The binder, a nanobody (VHH), covers a helical surface on an Hpt domain-containing protein from an unclassified Labrys. Most of that surface lies along the last helix of the target sequence, where small and hydrophobic side chains sit among arginines and glutamates. The structures and binding effects described here are all computed, and none has been measured.

Target sequence: MARLRLRFVDRARDQLDALRTLAKDLATSTREDHADLVRIAHSLSGASGTFGFPEVSRCAFELETALTTPDGADPAAIRRHLAVLITELEAALG

Starting nanobody: EVQLVESGGGLVQAGGSLRLSCVASGIISSTGAMAWYRQPPGNERDWVATILRDGTLEADSVKGRFTVSRDNAKNTLYLQMNSLEPEDTATYYCWDAKNRIWGQGTLVTVSS

Computed backbone of the complex, before any changes:
């Protein structure tokens, strides 16, 4: 358990760095391809609750949901959900 | 116990400026993410800006007008609010994500 949690935290730190980079990219472009964001959000949504980070899991699920809505993603909502996830993940990994 | 106390709110005319402060009292525990949220009258609390260890994030609606900053020596988070618009009227809350603590809020009213 402790060893698996440490591996999760190490991966999550890399994911946080990737999310910060993606957030900067979204601030300067109107990209429509969010494959990397969906992949990271899905990973964090599935794993974070198991390892004791339920708020991260919830925020990641909300971002993934916003990215995959059938009617098309709202860019402002995506940036907002991404910022909230980054806030929670940085606090969790501290 | 950590507590957050916001101040600096008040009545201001459109186009004006305010600086909000959020002072953490108790044990100094957070150099991590802190944020400002706001709750307009009759609406849900919404994210405004986050300060991270290495940078900041701002909501689209306030980008270029609001600046979040932190003075770790004073345990204080700031929100500099410029070019205020009536739509910025809200109760502004400080949020410490690590300790999961909200302040009690400070009311900002922007008159046209």
């Amino acid at each position: 358990m402790a060893r698996l949690r440490l591996r999760f935290v190490d991966r999550a730190r890399d994911q946080l760095d990737a999310l910060r980079t993606l957030a900067k990219d979204l601030a300067t472009s109107t990209r429509e391809d969010h494959a990397d964001l969906v992949r990271i959000a899905h990973s964090l949504s599935g794993a974070s609750g198991t390892f004791g980070f339920p708020e991260v899991s919830r925020c990641a699920f909300e971002l993934e949901t916003a990215l995959t809505t059938p009617d098309g993603a709202d860019p402002a909502a995506i940036r907002r959900h991404l910022a909230v996830l980054i806030t929670e993940l940085e606090a969790a990994l501290g | 116990e950590v507590q957050l106390v916001e101040s600096g709110g008040g009545l201001v005319q459109a186009g004006g400026s305010l600086r909000l402060s959020c002072v953490a009292s108790g044990i100094i525990s957070s150099t991590g993410a802190m944020a400002w949220y706001r709750q307009p009258p009759g609406n849900e609390r919404d994210w405004v800006a986050t300060i991270l260890r290495d940078g900041t994030l701002e909501a689209d609606s306030v980008k270029g007008r609001f600046t979040v900053s932190r003075d770790n020596a004073k345990n204080t988070l700031y929100l500099q609010m410029n070019s205020l618009e009536p739509e910025d009227t809200a109760t502004y809350y400080c949020w410490d994500a690590k300790n999961r603590i909200w302040g009690q809020g400070t009311l900002v009213t922007v008159s046209s």

Residues are numbered sequentially along each chain, without an antibody numbering scheme. In the starting model, the binder's CDR2 lies along target residues A83, I86, T87 and E90 and reaches the terminal G94. From the binder's framework, W47 covers target R80, A83 and V84, and D60 forms a salt bridge with target R79. Binder A33 in CDR1 touches target T87 and E90, while R100 in CDR3 pairs with target E55 and E88. Each step mutates the running best, which at first is this starting design.

## Step 1: A33R

The prediction makes A33R a loser for binding the target, by a wide margin. The binder's alanine rests against target T87 and E90, and with arginine there the model finds no reliable pose. A positive charge near E90 looks attractive on paper, but the likely problem is room: a long side chain has to fit where a single methyl already reaches the helix.

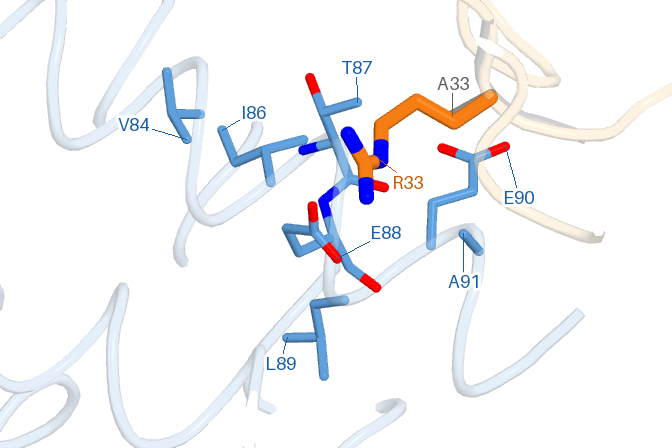
A33R laid onto the earlier design's pose near target T87, E90 and A91, with the old side chain in gray, the new one in orange and target residues in blue. The close-ups each come from a single predicted structure, whose polar contacts are dashed; the text follows the consensus of the predictions, so the two can differ.

## Step 2: L52Y + R100K

Predicted binding after L52Y + R100K is much weaker. Binder L52 lies against target I86 and E90, and R100 makes salt bridges with target E55 and E88. The variant cannot be placed with confidence. Tyrosine may be too bulky, and lysine may bridge two carboxylates less well than arginine does, but the two effects cannot be separated here.

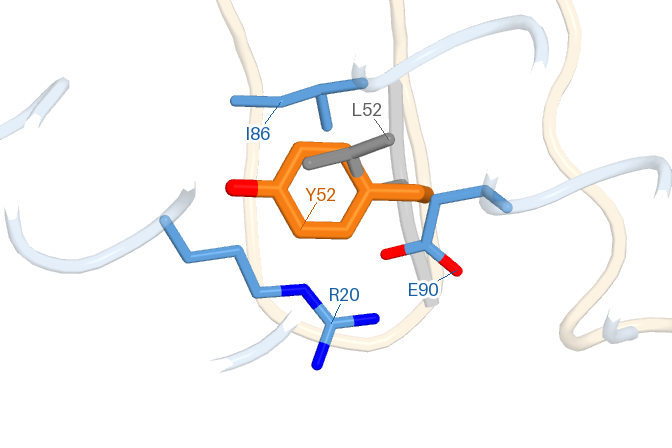
L52Y with target R20, I86 and E90.

## Step 3: T50S

Introduce T50S and what you get is a predicted improvement in binding. Serine keeps both the hydrogen bond and the close contact that the binder's threonine makes with target T87. Nearby, binder A33 gains a contact with target A91, and L52 loses its contact with I86. Removing a methyl while keeping the hydroxyl may let the binder settle differently against the helix. T50S is carried forward.

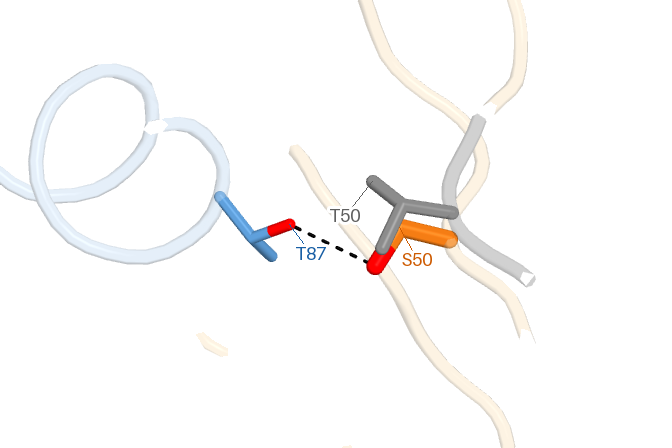
T50S with target T87.

## Step 4: D54R + L57F

With D54R + L57F in place, modelled binding is far weaker than for the running best. Binder D54 forms a salt bridge with target R20, although it also sits near the like-charged E90, and L57 lies over target A83 and I86. The variant docks in a different pose, with F57 against target M1 and F51 and R54 close to another positive charge, target R7. Reversing the charge facing R20 plausibly disfavors the original pose, though the phenylalanine could also be responsible.

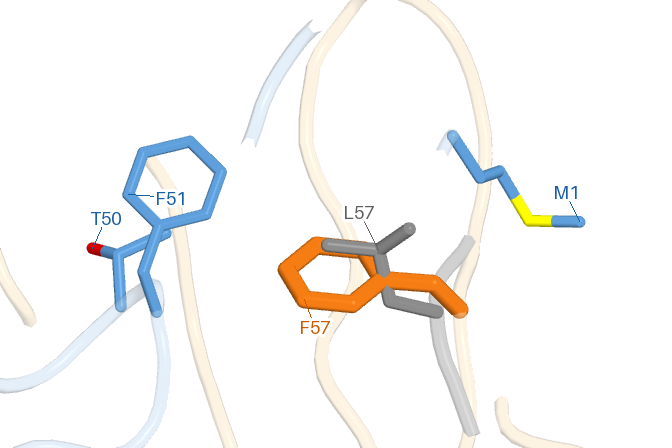
L57F with target M1, T50 and F51, the old binder laid onto the new pose.

## Step 5: L52Q + L57F

For binding to the target, L52Q + L57F is predicted to be very harmful. In the running best, binder L52 touches target T87 and E90, and L57 touches A83 and I86. Replacing one leucine with a polar amide and the other with a rigid ring leaves no dependable model of the complex. Either mutation could upset the fit of CDR2 along the helix.

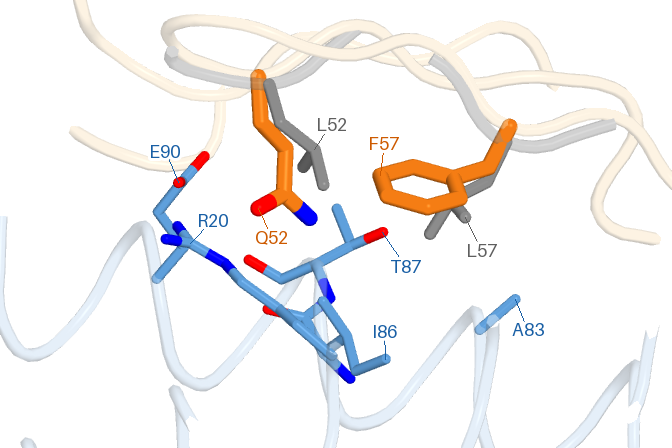
L52Q + L57F laid onto the earlier design's pose, with target R20, A83, I86, T87 and E90.

## Step 6: L57E

L57E comes out as a heavy loser for predicted binding. The binder's leucine covers target A83 and I86, and the glutamate variant has no convincing placement. Those two side chains are nonpolar, so a carboxylate lying over them would probably give up water without gaining a partner.

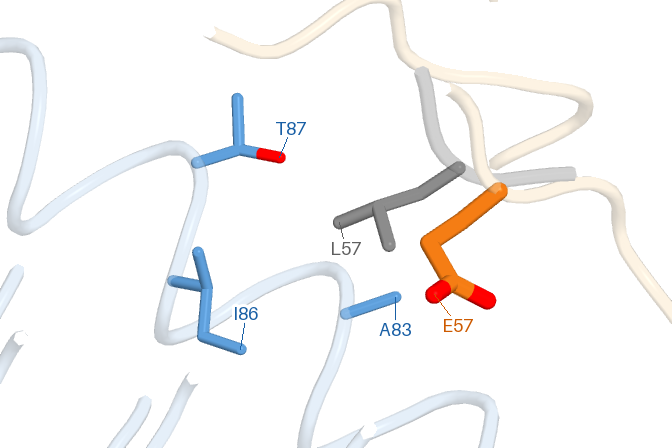
L57E with target A83, I86 and T87.

## Step 7: L52G + R53V

Computed binding after L52G + R53V is far weaker. Binder L52 contacts target T87 and E90, while R53 hydrogen-bonds to E90 through its own backbone and also bonds to the backbone of target G94. The variant's pose is too uncertain to read. Glycine removes the leucine's contact surface and loosens the loop, and valine has no polar side chain to offer G94, so both may contribute.

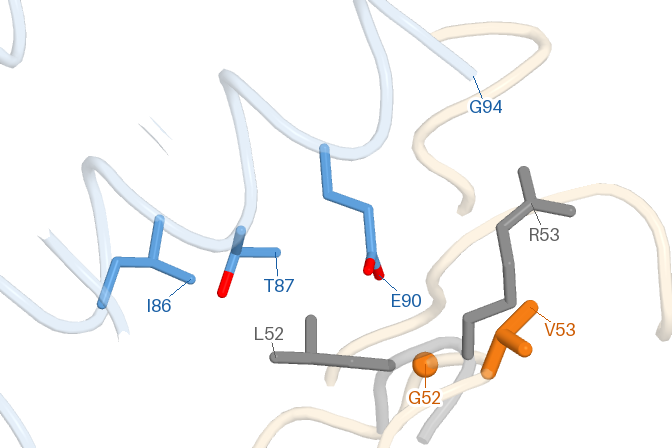
L52G + R53V laid onto the earlier design's pose, with target I86, T87, E90 and G94.

## Step 8: S50A

Introduce S50A and the model gives a steep decline in binding. The binder's serine hydrogen-bonds to target T87, and without its hydroxyl no trustworthy pose emerges. Threonine and serine both make this bond, and alanine cannot. The gain from T50S therefore seems to depend on keeping the hydroxyl as the side chain shrinks.

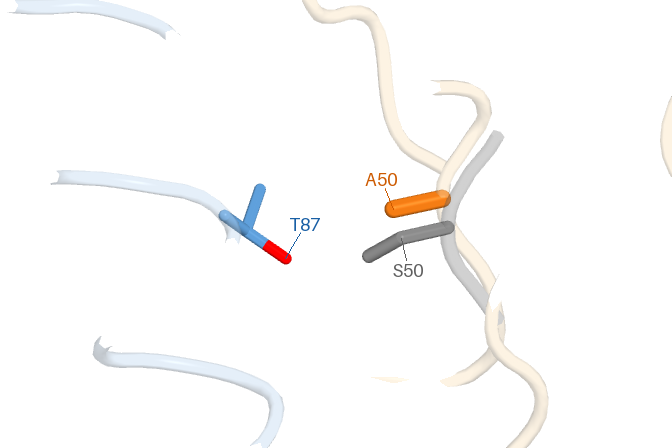
S50A with target T87.

## Step 9: A33E + D54Y

With A33E + D54Y in place, binding is expected to be much weaker than for the running best. Binder A33 sits against target A91, and D54 pairs with target R20. The model cannot settle on a complex for the variant. Glutamate brings bulk and negative charge close to target E90, while tyrosine gives up the salt bridge, and either could account for the loss.

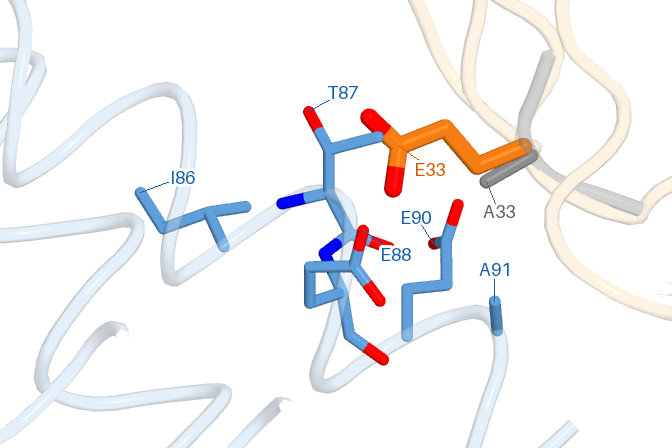
A33E + D54Y, showing A33E laid onto the earlier design's pose with target T87, E88, E90 and A91.

## Step 10: L57F

For predicted binding, L57F on its own is very harmful. The binder's phenylalanine keeps the leucine's contacts with target A83 and I86 and adds one with A23, so the contacts do not explain the loss. The result does show that L57F, which is also part of steps 4 and 5, can do heavy damage without a second mutation.

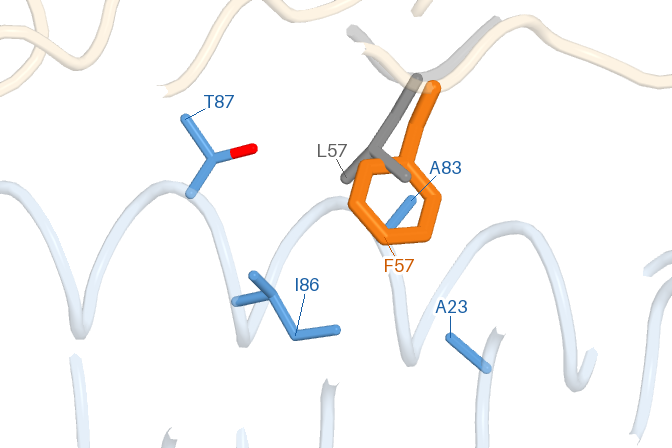
L57F with target A23, A83, I86 and T87.

## Step 11: L52M

The model marks L52M as a loser for binding the target. Where the binder's leucine touches target T87 and E90, methionine touches I86 and E90, and binder D54 gains close contact with target R20. This exchange is no obvious loss. One possibility is that the flexible, unbranched methionine fills the space less snugly than leucine.

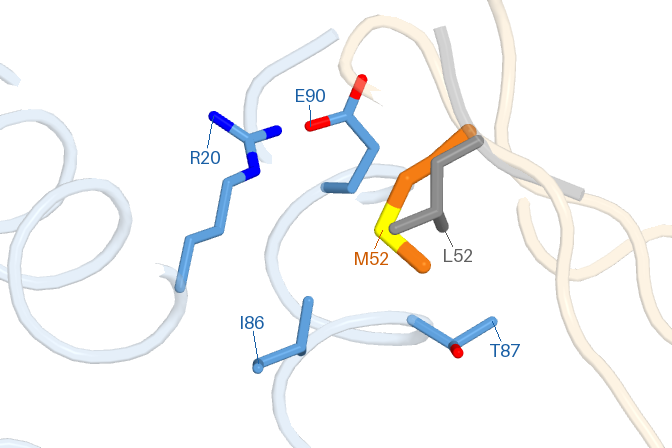
L52M with target R20, I86, T87 and E90.

## Step 12: L52F

Binding after L52F is predicted to be much weaker. Phenylalanine keeps the leucine's contacts with target T87 and E90 and also reaches I86, but the neighboring binder R53 loses its backbone hydrogen bond to E90. The ring may push the loop out of position, at a cost that the extra contact does not repay.

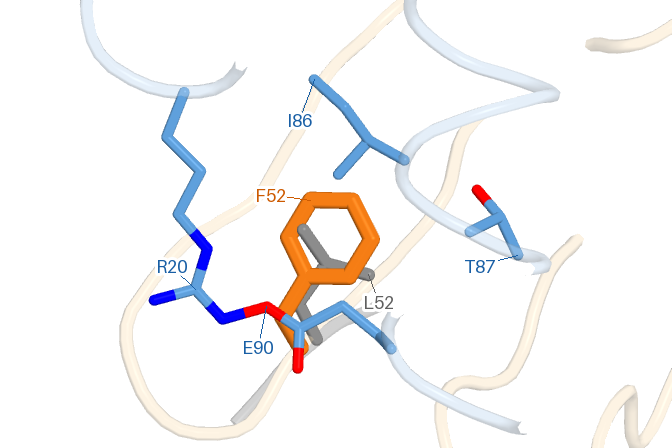
L52F with target R20, I86, T87 and E90.

## Step 13: R53K + L57Y

Introduce R53K + L57Y and computed binding improves. Binder K53 keeps the backbone hydrogen bond to target E90 and now lies against that residue, although it loses the arginine's bond to G94 and comes near the like-charged R20. Y57 covers target A83 and I86, as leucine does. Elsewhere, binder L52 regains target I86, D54 rests against R20, and D60 reaches A76.

These additions suggest a closer overall fit, but neither mutation can be credited alone. Nor do the contacts explain why tyrosine is accepted here when phenylalanine fares so poorly in step 10. Both mutations join T50S in the running best.

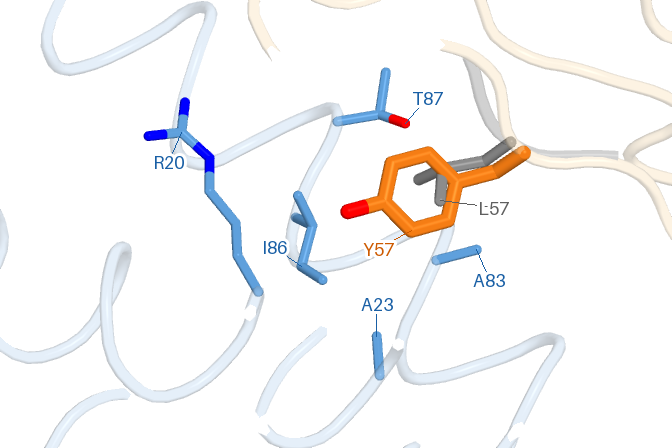
R53K + L57Y, showing L57Y with target R20, A23, A83, I86 and T87.

## Step 14: Y57F + K98R

With Y57F + K98R in place, predicted binding is far weaker than for the running best. Binder Y57 lies over target A83 and I86, while K98 in CDR3 only grazes target A91. No credible pose is found for the variant. Every design with F57 does badly, which hints that the tyrosine hydroxyl matters, but the models show no hydrogen bond from it to the target, and K98R may share the blame.

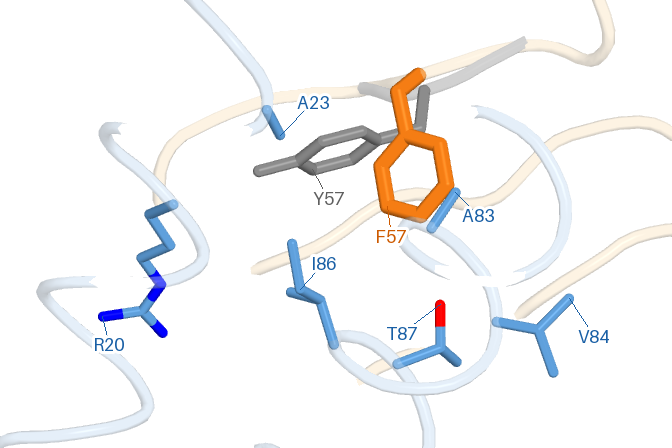
Y57F + K98R, showing Y57F laid onto the earlier design's pose with target R20, A23, A83, I86 and T87.

## Step 15: A97P

For binding to the target, A97P is computed to be beneficial. The binder's alanine only brushes target T87 and A91, whereas proline sits firmly against A91. Binder W95 also gains a hydrogen bond to target E88. Proline adds a compact nonpolar surface and restricts the backbone, which may hold CDR3 in a shape that suits the helix. A97P is carried forward.

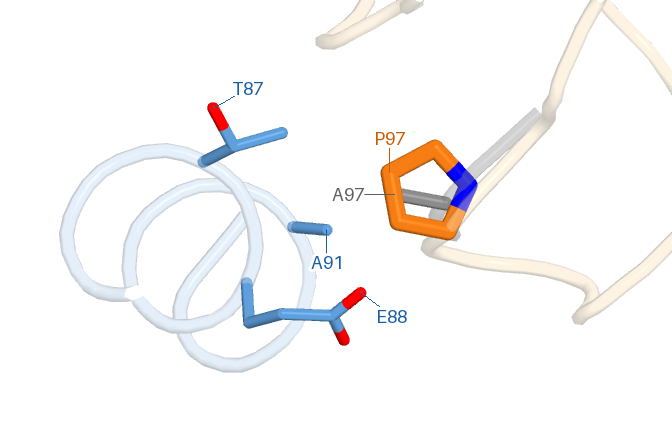
A97P with target T87, E88 and A91.

## Step 16: P97I

The prediction rates P97I a loser for binding, and by a lot. The binder's proline rests on target A91, and the isoleucine variant cannot be docked reliably. Isoleucine is also nonpolar, but it is larger and lacks the backbone constraint. Since alanine is tolerated without that constraint, crowding is a plausible cause.

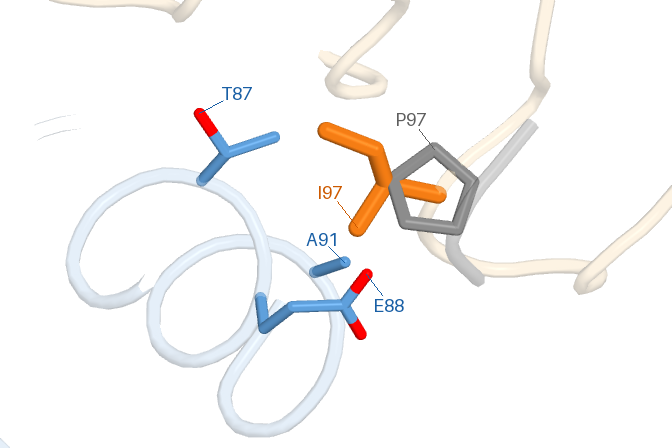
P97I laid onto the earlier design's pose, with target T87, E88 and A91.

## The resulting design

The best design overall is the one from step 15, carrying T50S + R53K + L57Y + A97P. Its predicted binding is far better than that of the starting nanobody, and its interface is modelled with confidence.

Final nanobody: EVQLVESGGGLVQAGGSLRLSCVASGIISSTGAMAWYRQPPGNERDWVASILKDGTYEADSVKGRFTVSRDNAKNTLYLQMNSLEPEDTATYYCWDPKNRIWGQGTLVTVSS

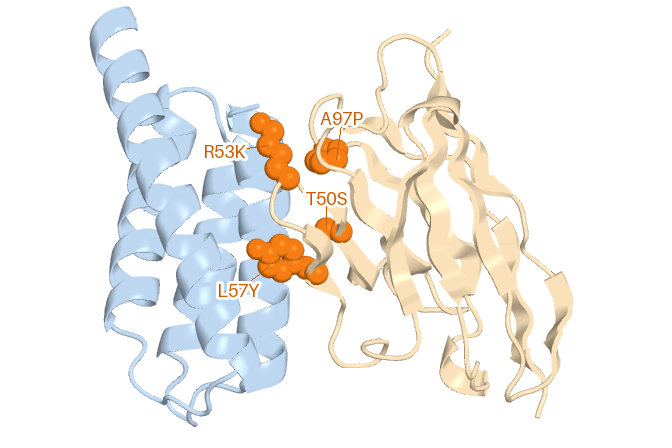
The whole final complex, with the target in pale blue, the binder in pale orange and the side chains that differ from the start as orange spheres.

## What the target wants

The predictions favor a close fit along the target's last helix, from A83 to A91. At binder position 50 they favor a small hydroxyl side chain bonded to target T87, with serine ahead of threonine. Next to target A91 they favor compact residues: alanine at binder position 33 and proline at 97. Leucine is the best residue tried at binder position 52, where it meets target I86, T87 and E90, with the backbone of position 53 bonded to E90. Over target A83 and I86, binder position 57 accepts leucine and does best as tyrosine in combination with K53.

Around this core, the final model pairs binder D54 with target R20, D60 with R79, D46 with R80, and R100 with E55 and E88. Binder W47 covers target R80, A83 and V84, and W95 bonds to E88. None of these binder residues is mutated alone, so their individual worth is uncertain.

The predictions argue against long charged side chains at binder position 33, loss of the hydroxyl at 50, methionine or phenylalanine at 52, glutamate or phenylalanine at 57, and isoleucine at 97. A larger side chain that touches more of this target can still lower predicted binding.